The target is a chemoreceptor zinc-binding domain-containing protein from Burkholderiales.

Target sequence: MGFFSRFFGTGDRADKKRPAQPDADAGAEEMGLDSRLAAQILAEIDIDTAIAAHENWKLRLLNYLDGKSDEDLRPEVICEDGRCDLGKWLHGPGRERLGKYPAFTVLVAQHKYFHVQASTVVAQAQSGNEAEARRVLNGSYRLASNQVVLMLKALKKGLGVR

Starting binder sequence: QISWDALDKEFFELNIKAIKELAKLGDEESKEMLREMQEEYEEMYEELKEEDFELADLLFVFIELVRKFLKQ

All structures and binding changes here are computed predictions, not laboratory measurements.

The first round applies L25V/E47K to the template, the best binder so far. Binder L25 rests against target F4, and E47 forms a salt bridge with target R142. Does predicted binding exceed, match or fall short of the template's?

It falls far short, and the binder finds no reliable placement. Lysine probably repels R142, though the shorter valine may share the blame.

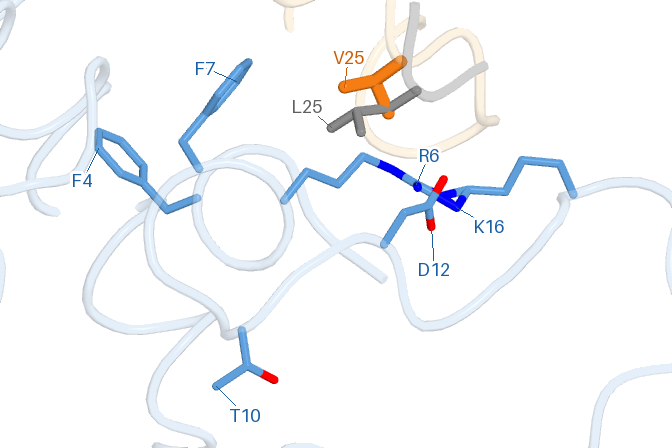
L25V near target F4, R6 and F7, with the old side chain gray, the new one orange and target residues blue. Each close-up shows one of several predicted models, with close polar atoms joined by dashes; the text follows the consensus of the predictions, so the two can differ.

E47Y alone replaces the same partner of target R142. Is that good or bad for predicted binding?

Bad, and the pose becomes uncertain. Tyrosine carries no negative charge, which suggests the salt bridge matters.

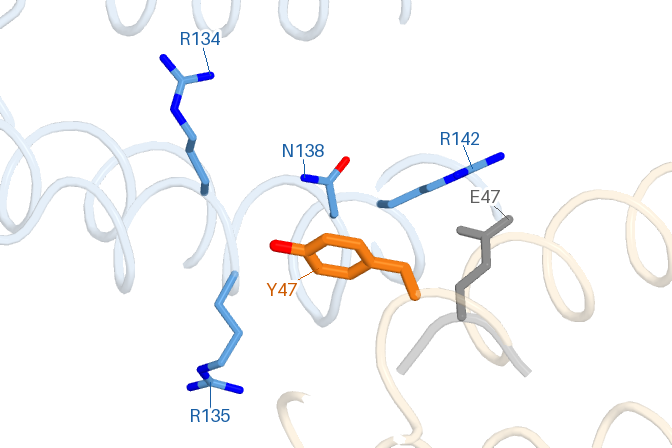
E47Y near target R135, N138 and R142.

K17F/E43D changes a first-helix lysine lying against target F3 and a second-helix glutamate paired with target R142. Is the variant predicted to bind more tightly or more loosely?

Neither, so the template stays. The pose shifts, F17 meets target V106, and D43 hardly reaches R142. Binder L25 and M44 gain contacts with target R6 and G139, respectively, so gains may offset losses.

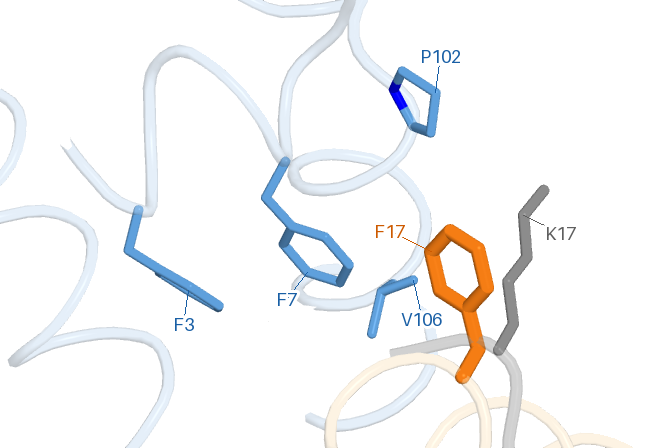
K17F near target F3, F7 and V106.

In the second helix, E36 grazes target L150 and E40 hydrogen-bonds to target N146. What would you expect from E36R/E40Q?

Expect weaker binding. Q40 keeps the hydrogen bond, but R36 finds no lasting partner. The binder shifts, gaining contacts with target F3 and F7 while its F11 and N15 lose target Q147, possibly a poor exchange.

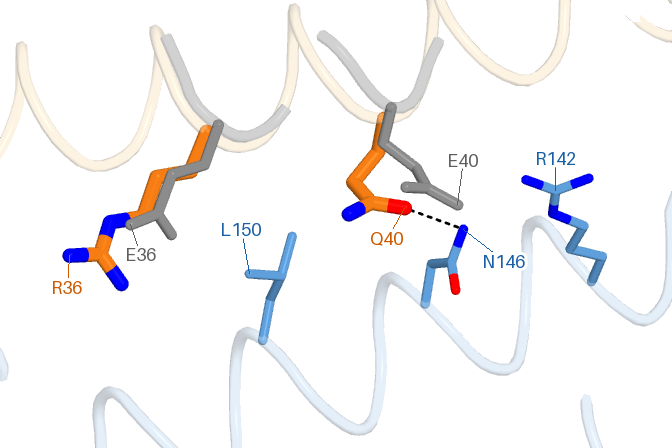
E36R/E40Q near target R142, N146 and L150.

L58M/L59M replaces two third-helix leucines that only brush target L143. Is it a predicted improvement?

No, it is a step backward, with no dependable pose. Such light contacts explain little; the leucines may help brace the binder's own helices.

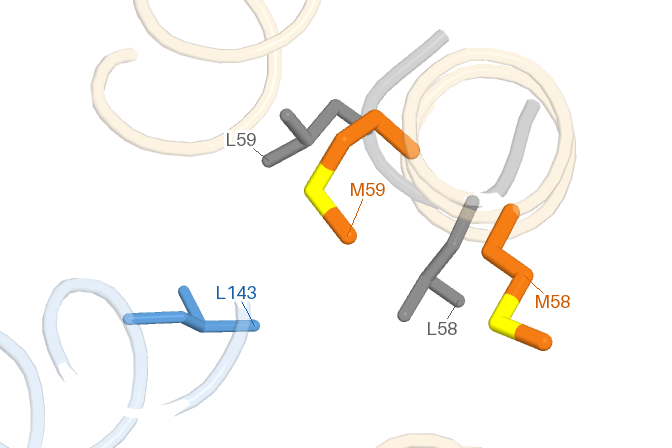
L58M/L59M near target L143.

E10, in the first helix, has no stable contact with the target. Is E10Y predicted to enhance affinity, reduce it or leave it alone?

To reduce it. The model cannot place this variant with confidence, and the contacts do not reveal why.

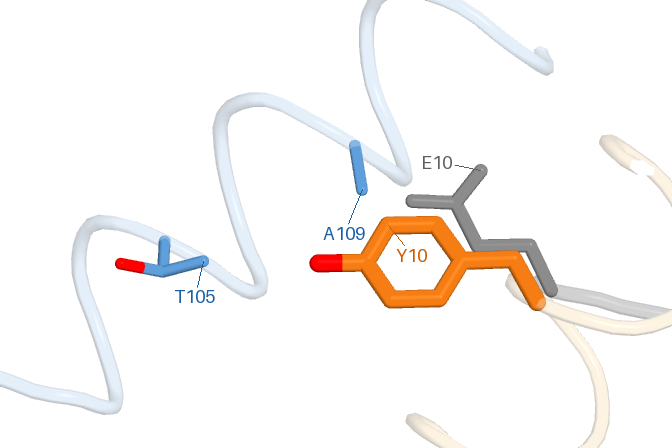
E10Y near target T105 and A109.

E47D shortens the acid paired with target R142 by one carbon. Does modelled binding exceed, match or fall short of the template's?

It exceeds it, and this variant becomes the template. The salt bridge survives while the pose shifts. Aspartate may hold the same charge pair with less flexibility, or allow the helix to sit better.

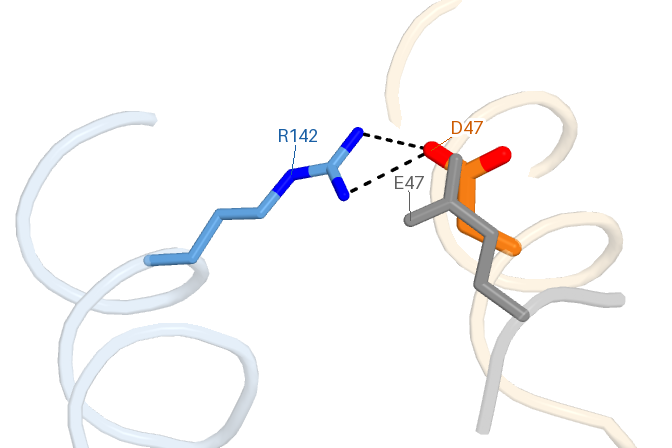
E47D beside target R142.

D47 now pairs with target R142, while the binder's L59 and F62 skim target L143. Is D47P/L59Y/F62L good or bad for predicted binding?

Very bad, and no convincing pose emerges. Proline removes the charge and tends to break helices, though the two third-helix mutations could also disturb the fold.

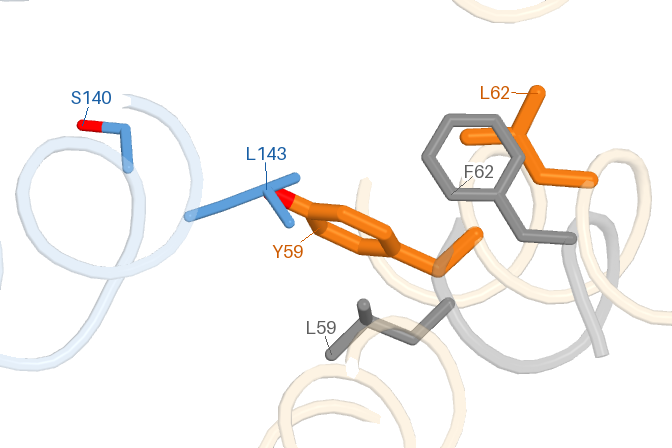
L59Y and F62L near target S140 and L143.

D8N/L25N alters an aspartate that hydrogen-bonds to and lies against target Y113, and a leucine now resting on target R6. Is the modelled binding tighter or looser?

Much looser. Both asparagines still touch those partners, but the hydrogen bond is gone. That loss, or a polar amide where leucine offered a nonpolar surface, may be responsible.

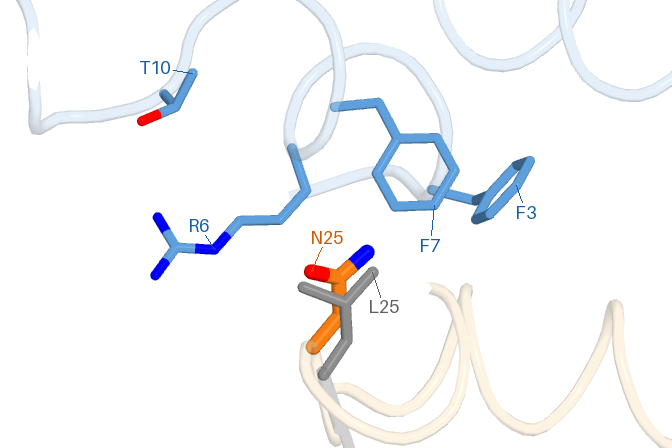
L25N near target F3, R6 and F7.

E51 sits in a binder loop without a regular target partner. What would you expect from E51I?

Expect weaker binding. I51 makes only glancing contact with target R135, although binder E40 regains a hydrogen bond to target N146. Losing an acid near an arginine might cost something, but the contacts leave the cause unclear.

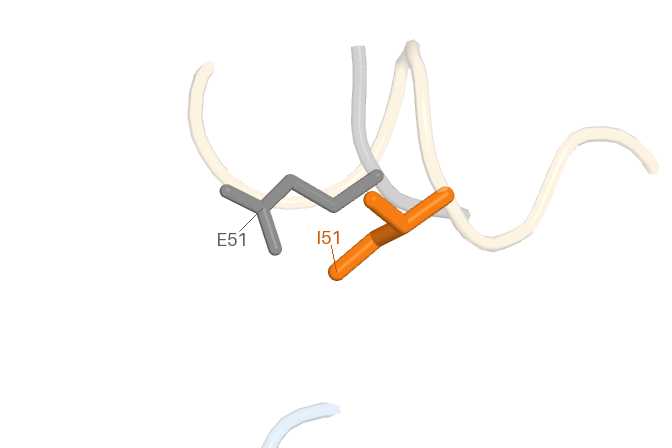
E51I, with no target residue close enough to be drawn.

Binder F12 lightly touches target Y113 and L143, and D27, in a loop, now forms a salt bridge with target R6. Does F12L/D27A improve predicted binding?

No, it sets it back. Neither new residue holds a contact, and as the pose shifts, binder D8 stops packing on target Y113 and F11 leaves target Q110. The lost salt bridge and the lost ring are both plausible causes.

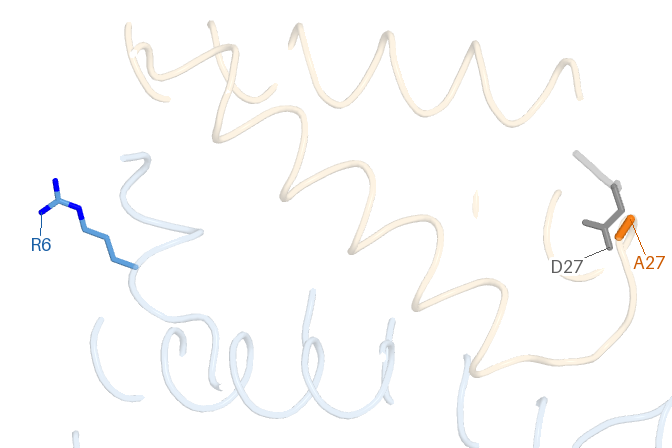
D27A near target R6.

E40H/D47E changes a glutamate now just grazing target N146 and L150, along with the aspartate paired with target R142. Which class does the prediction fall in: affinity-enhancing, reducing or neutral?

Affinity-reducing. H40 only skims N146, E47 keeps the salt bridge, and binder M44 gains target G139. Undoing the earlier gain at 47 could be enough to explain this, so histidine's effect is unknown.

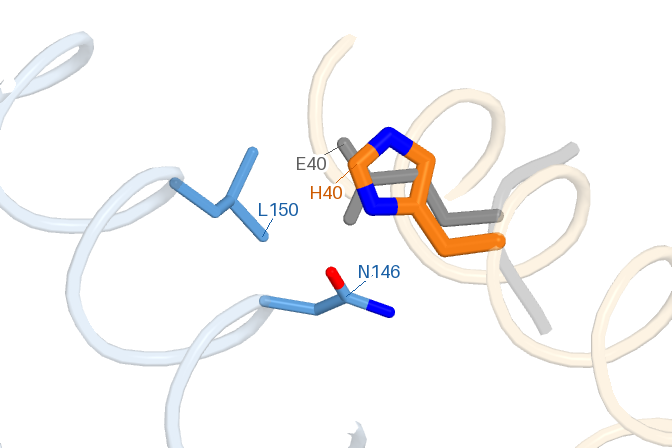
E40H near target N146 and L150.

Binder L7 lies against target Y113 and V116, E21 currently has no steady partner, and M44 covers target R142 and L143. Does L7S/E21I/M44L exceed, match or fall short of the template in predicted binding?

It exceeds it, and all three mutations are carried forward. S7 scarcely touches Y113, L44 keeps methionine's partners, and I21 settles against target F7 and P102. Elsewhere, the first helix gains contacts with target V106, A109 and S140 but loses a hydrogen bond to target Q110. The nonpolar packing at 21 is an appealing explanation, though it is not tested alone.

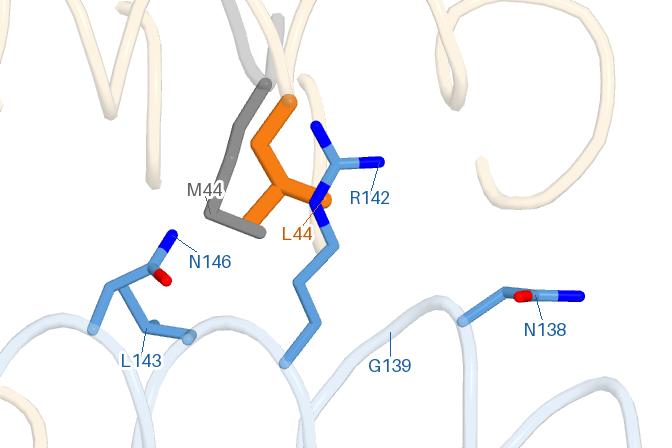
M44L near target R142, L143 and N146.

E10L/F11Q replaces an unengaged glutamate and a phenylalanine nestled among target Q110, Y113, L143 and A144. Is it good or bad for modelled binding?

Good, and it becomes the template. L10 brushes Y113, while Q11 lies against target Y113, S140 and L143 and hydrogen-bonds to the S140 backbone. Binder S7 gains hydrogen bonds to target Y113 and Q117, as D8 lets go of Y113 and F12 of L143. This partly polar patch seems to suit small hydrogen-bonding groups, although L10 may contribute too.

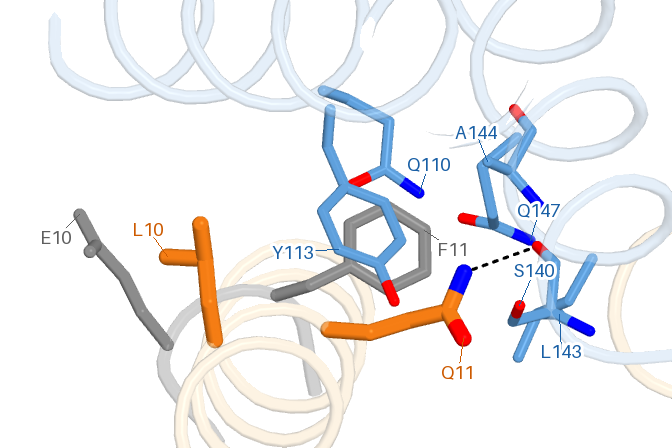
E10L/F11Q near target Y113, S140 and L143.

E40 again hydrogen-bonds to target N146. Is E40Y predicted to bind more tightly or more loosely?

Far more loosely, with no trustworthy pose. A rigid, bulky ring may fit poorly where the flexible glutamate reached N146.

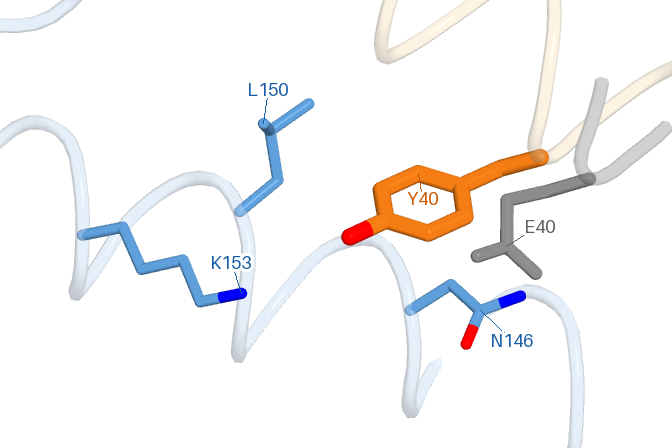
E40Y near target N146, L150 and K153.

Binder L14 sits against target A109 and Q110, and E43 forms a salt bridge with target R142. What would you expect from L14R/E43M?

Expect much weaker binding; the placement is no longer reliable. Arginine brings a long, charged chain to a spot leucine filled, and methionine cannot form the salt bridge. Either could be at fault.

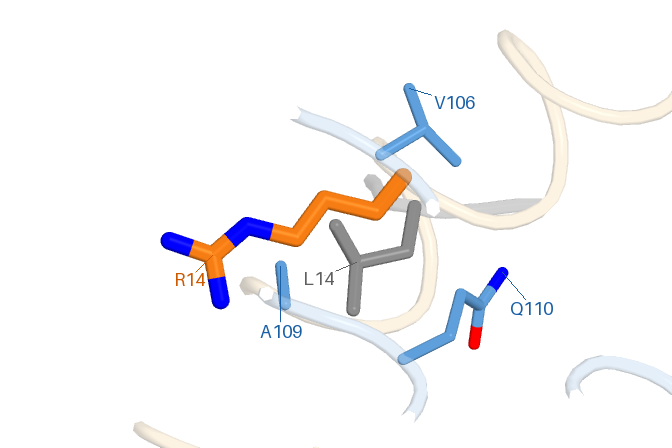
L14R near target V106, A109 and Q110.

E29D/L55F changes a second-helix glutamate touching target F3 and a third-helix leucine over target G139. Is it an improvement in predicted binding?

Yes, and both mutations join the template. D29 keeps F3 and adds a salt bridge to target K157. F55 spreads over target G139, S140 and L143, while binder L59 loses L143. Glycine's lack of a side chain probably leaves room for the ring, but either mutation could supply the gain.

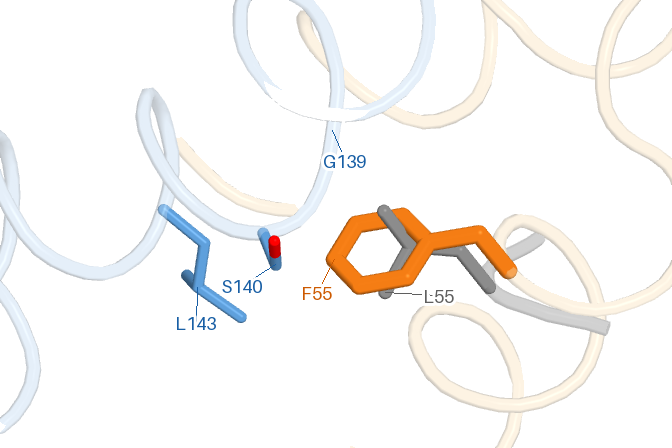
L55F near target G139, S140 and L143.

Binder L25 now nestles against target R6, F7 and T10, and S30 grazes target F3. Would the prediction class L25I/S30A as affinity-enhancing, reducing or neutral?

Strongly affinity-reducing. I25 keeps R6 and F7 but loses T10, A30 still grazes F3, and binder M33 gains F3. These small changes hardly explain the drop, though isoleucine's branch next to the backbone may fit badly.

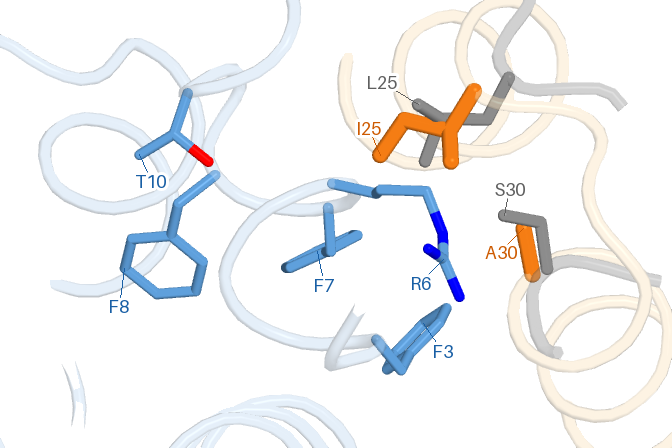
L25I/S30A near target F3, R6, F7 and T10.

L25I/Q38L changes that same leucine and a second-helix glutamine with no steady target contact. Does modelled binding exceed, match or fall short of the template's?

It falls well short. I25 again misses target T10, and L38 finds no partner. Binder Q11 also loses its hydrogen bond to target Y113 and its packing on target S140. Two large drops sharing L25I implicate isoleucine, without proving it responsible.

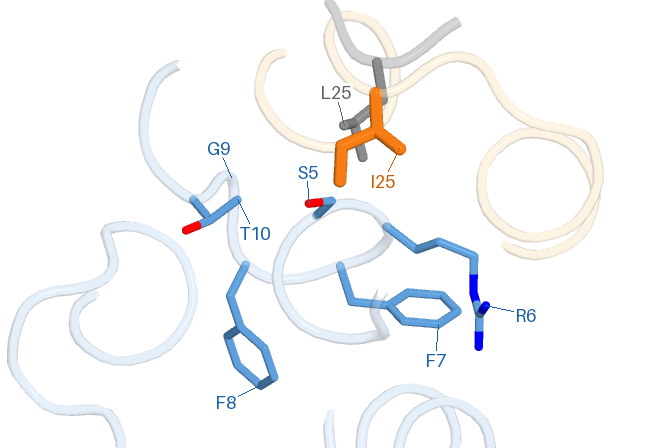
L25I near target R6, F7 and T10.

The best design overall comes from the E29D/L55F round and carries L7S/E10L/F11Q/E21I/E29D/M44L/E47D/L55F. It has a confidently modelled interface and is predicted to bind far better than the starting binder.

Final binder sequence: QISWDASDKLQFELNIKAIKILAKLGDEDSKEMLREMQEEYEELYEDLKEEDFEFADLLFVFIELVRKFLKQ

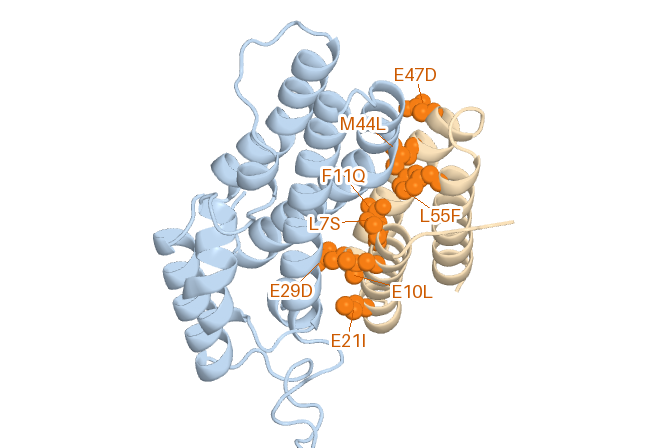
The final complex, with the target pale blue, the binder pale orange and side chains that differ from the start as orange spheres.

What does this target want from a binder? The predictions favor acids facing its basic residues: binder D27 with target R6, D29 with K157, D52 with R135 and, best supported, D47 with R142. They also favor nonpolar packing, with binder L14 on target A109, I21, L22 and L25 around target F7, M33 and M37 on target L150, and L44 and F55 over target L143. Around target Y113, Q117 and S140, they favor the hydrogen-bonding S7 and Q11, flanked by L10. Most of these residues arrive in groups or are never changed alone, so their individual worth is uncertain.

The predictions argue against tyrosine at binder positions 10, 40 and 47, isoleucine at 51, and methionines at 58 and 59 together. Keeping an acid at 47 and leucine at 25 looks safest, since every variant lacking either is predicted to bind worse.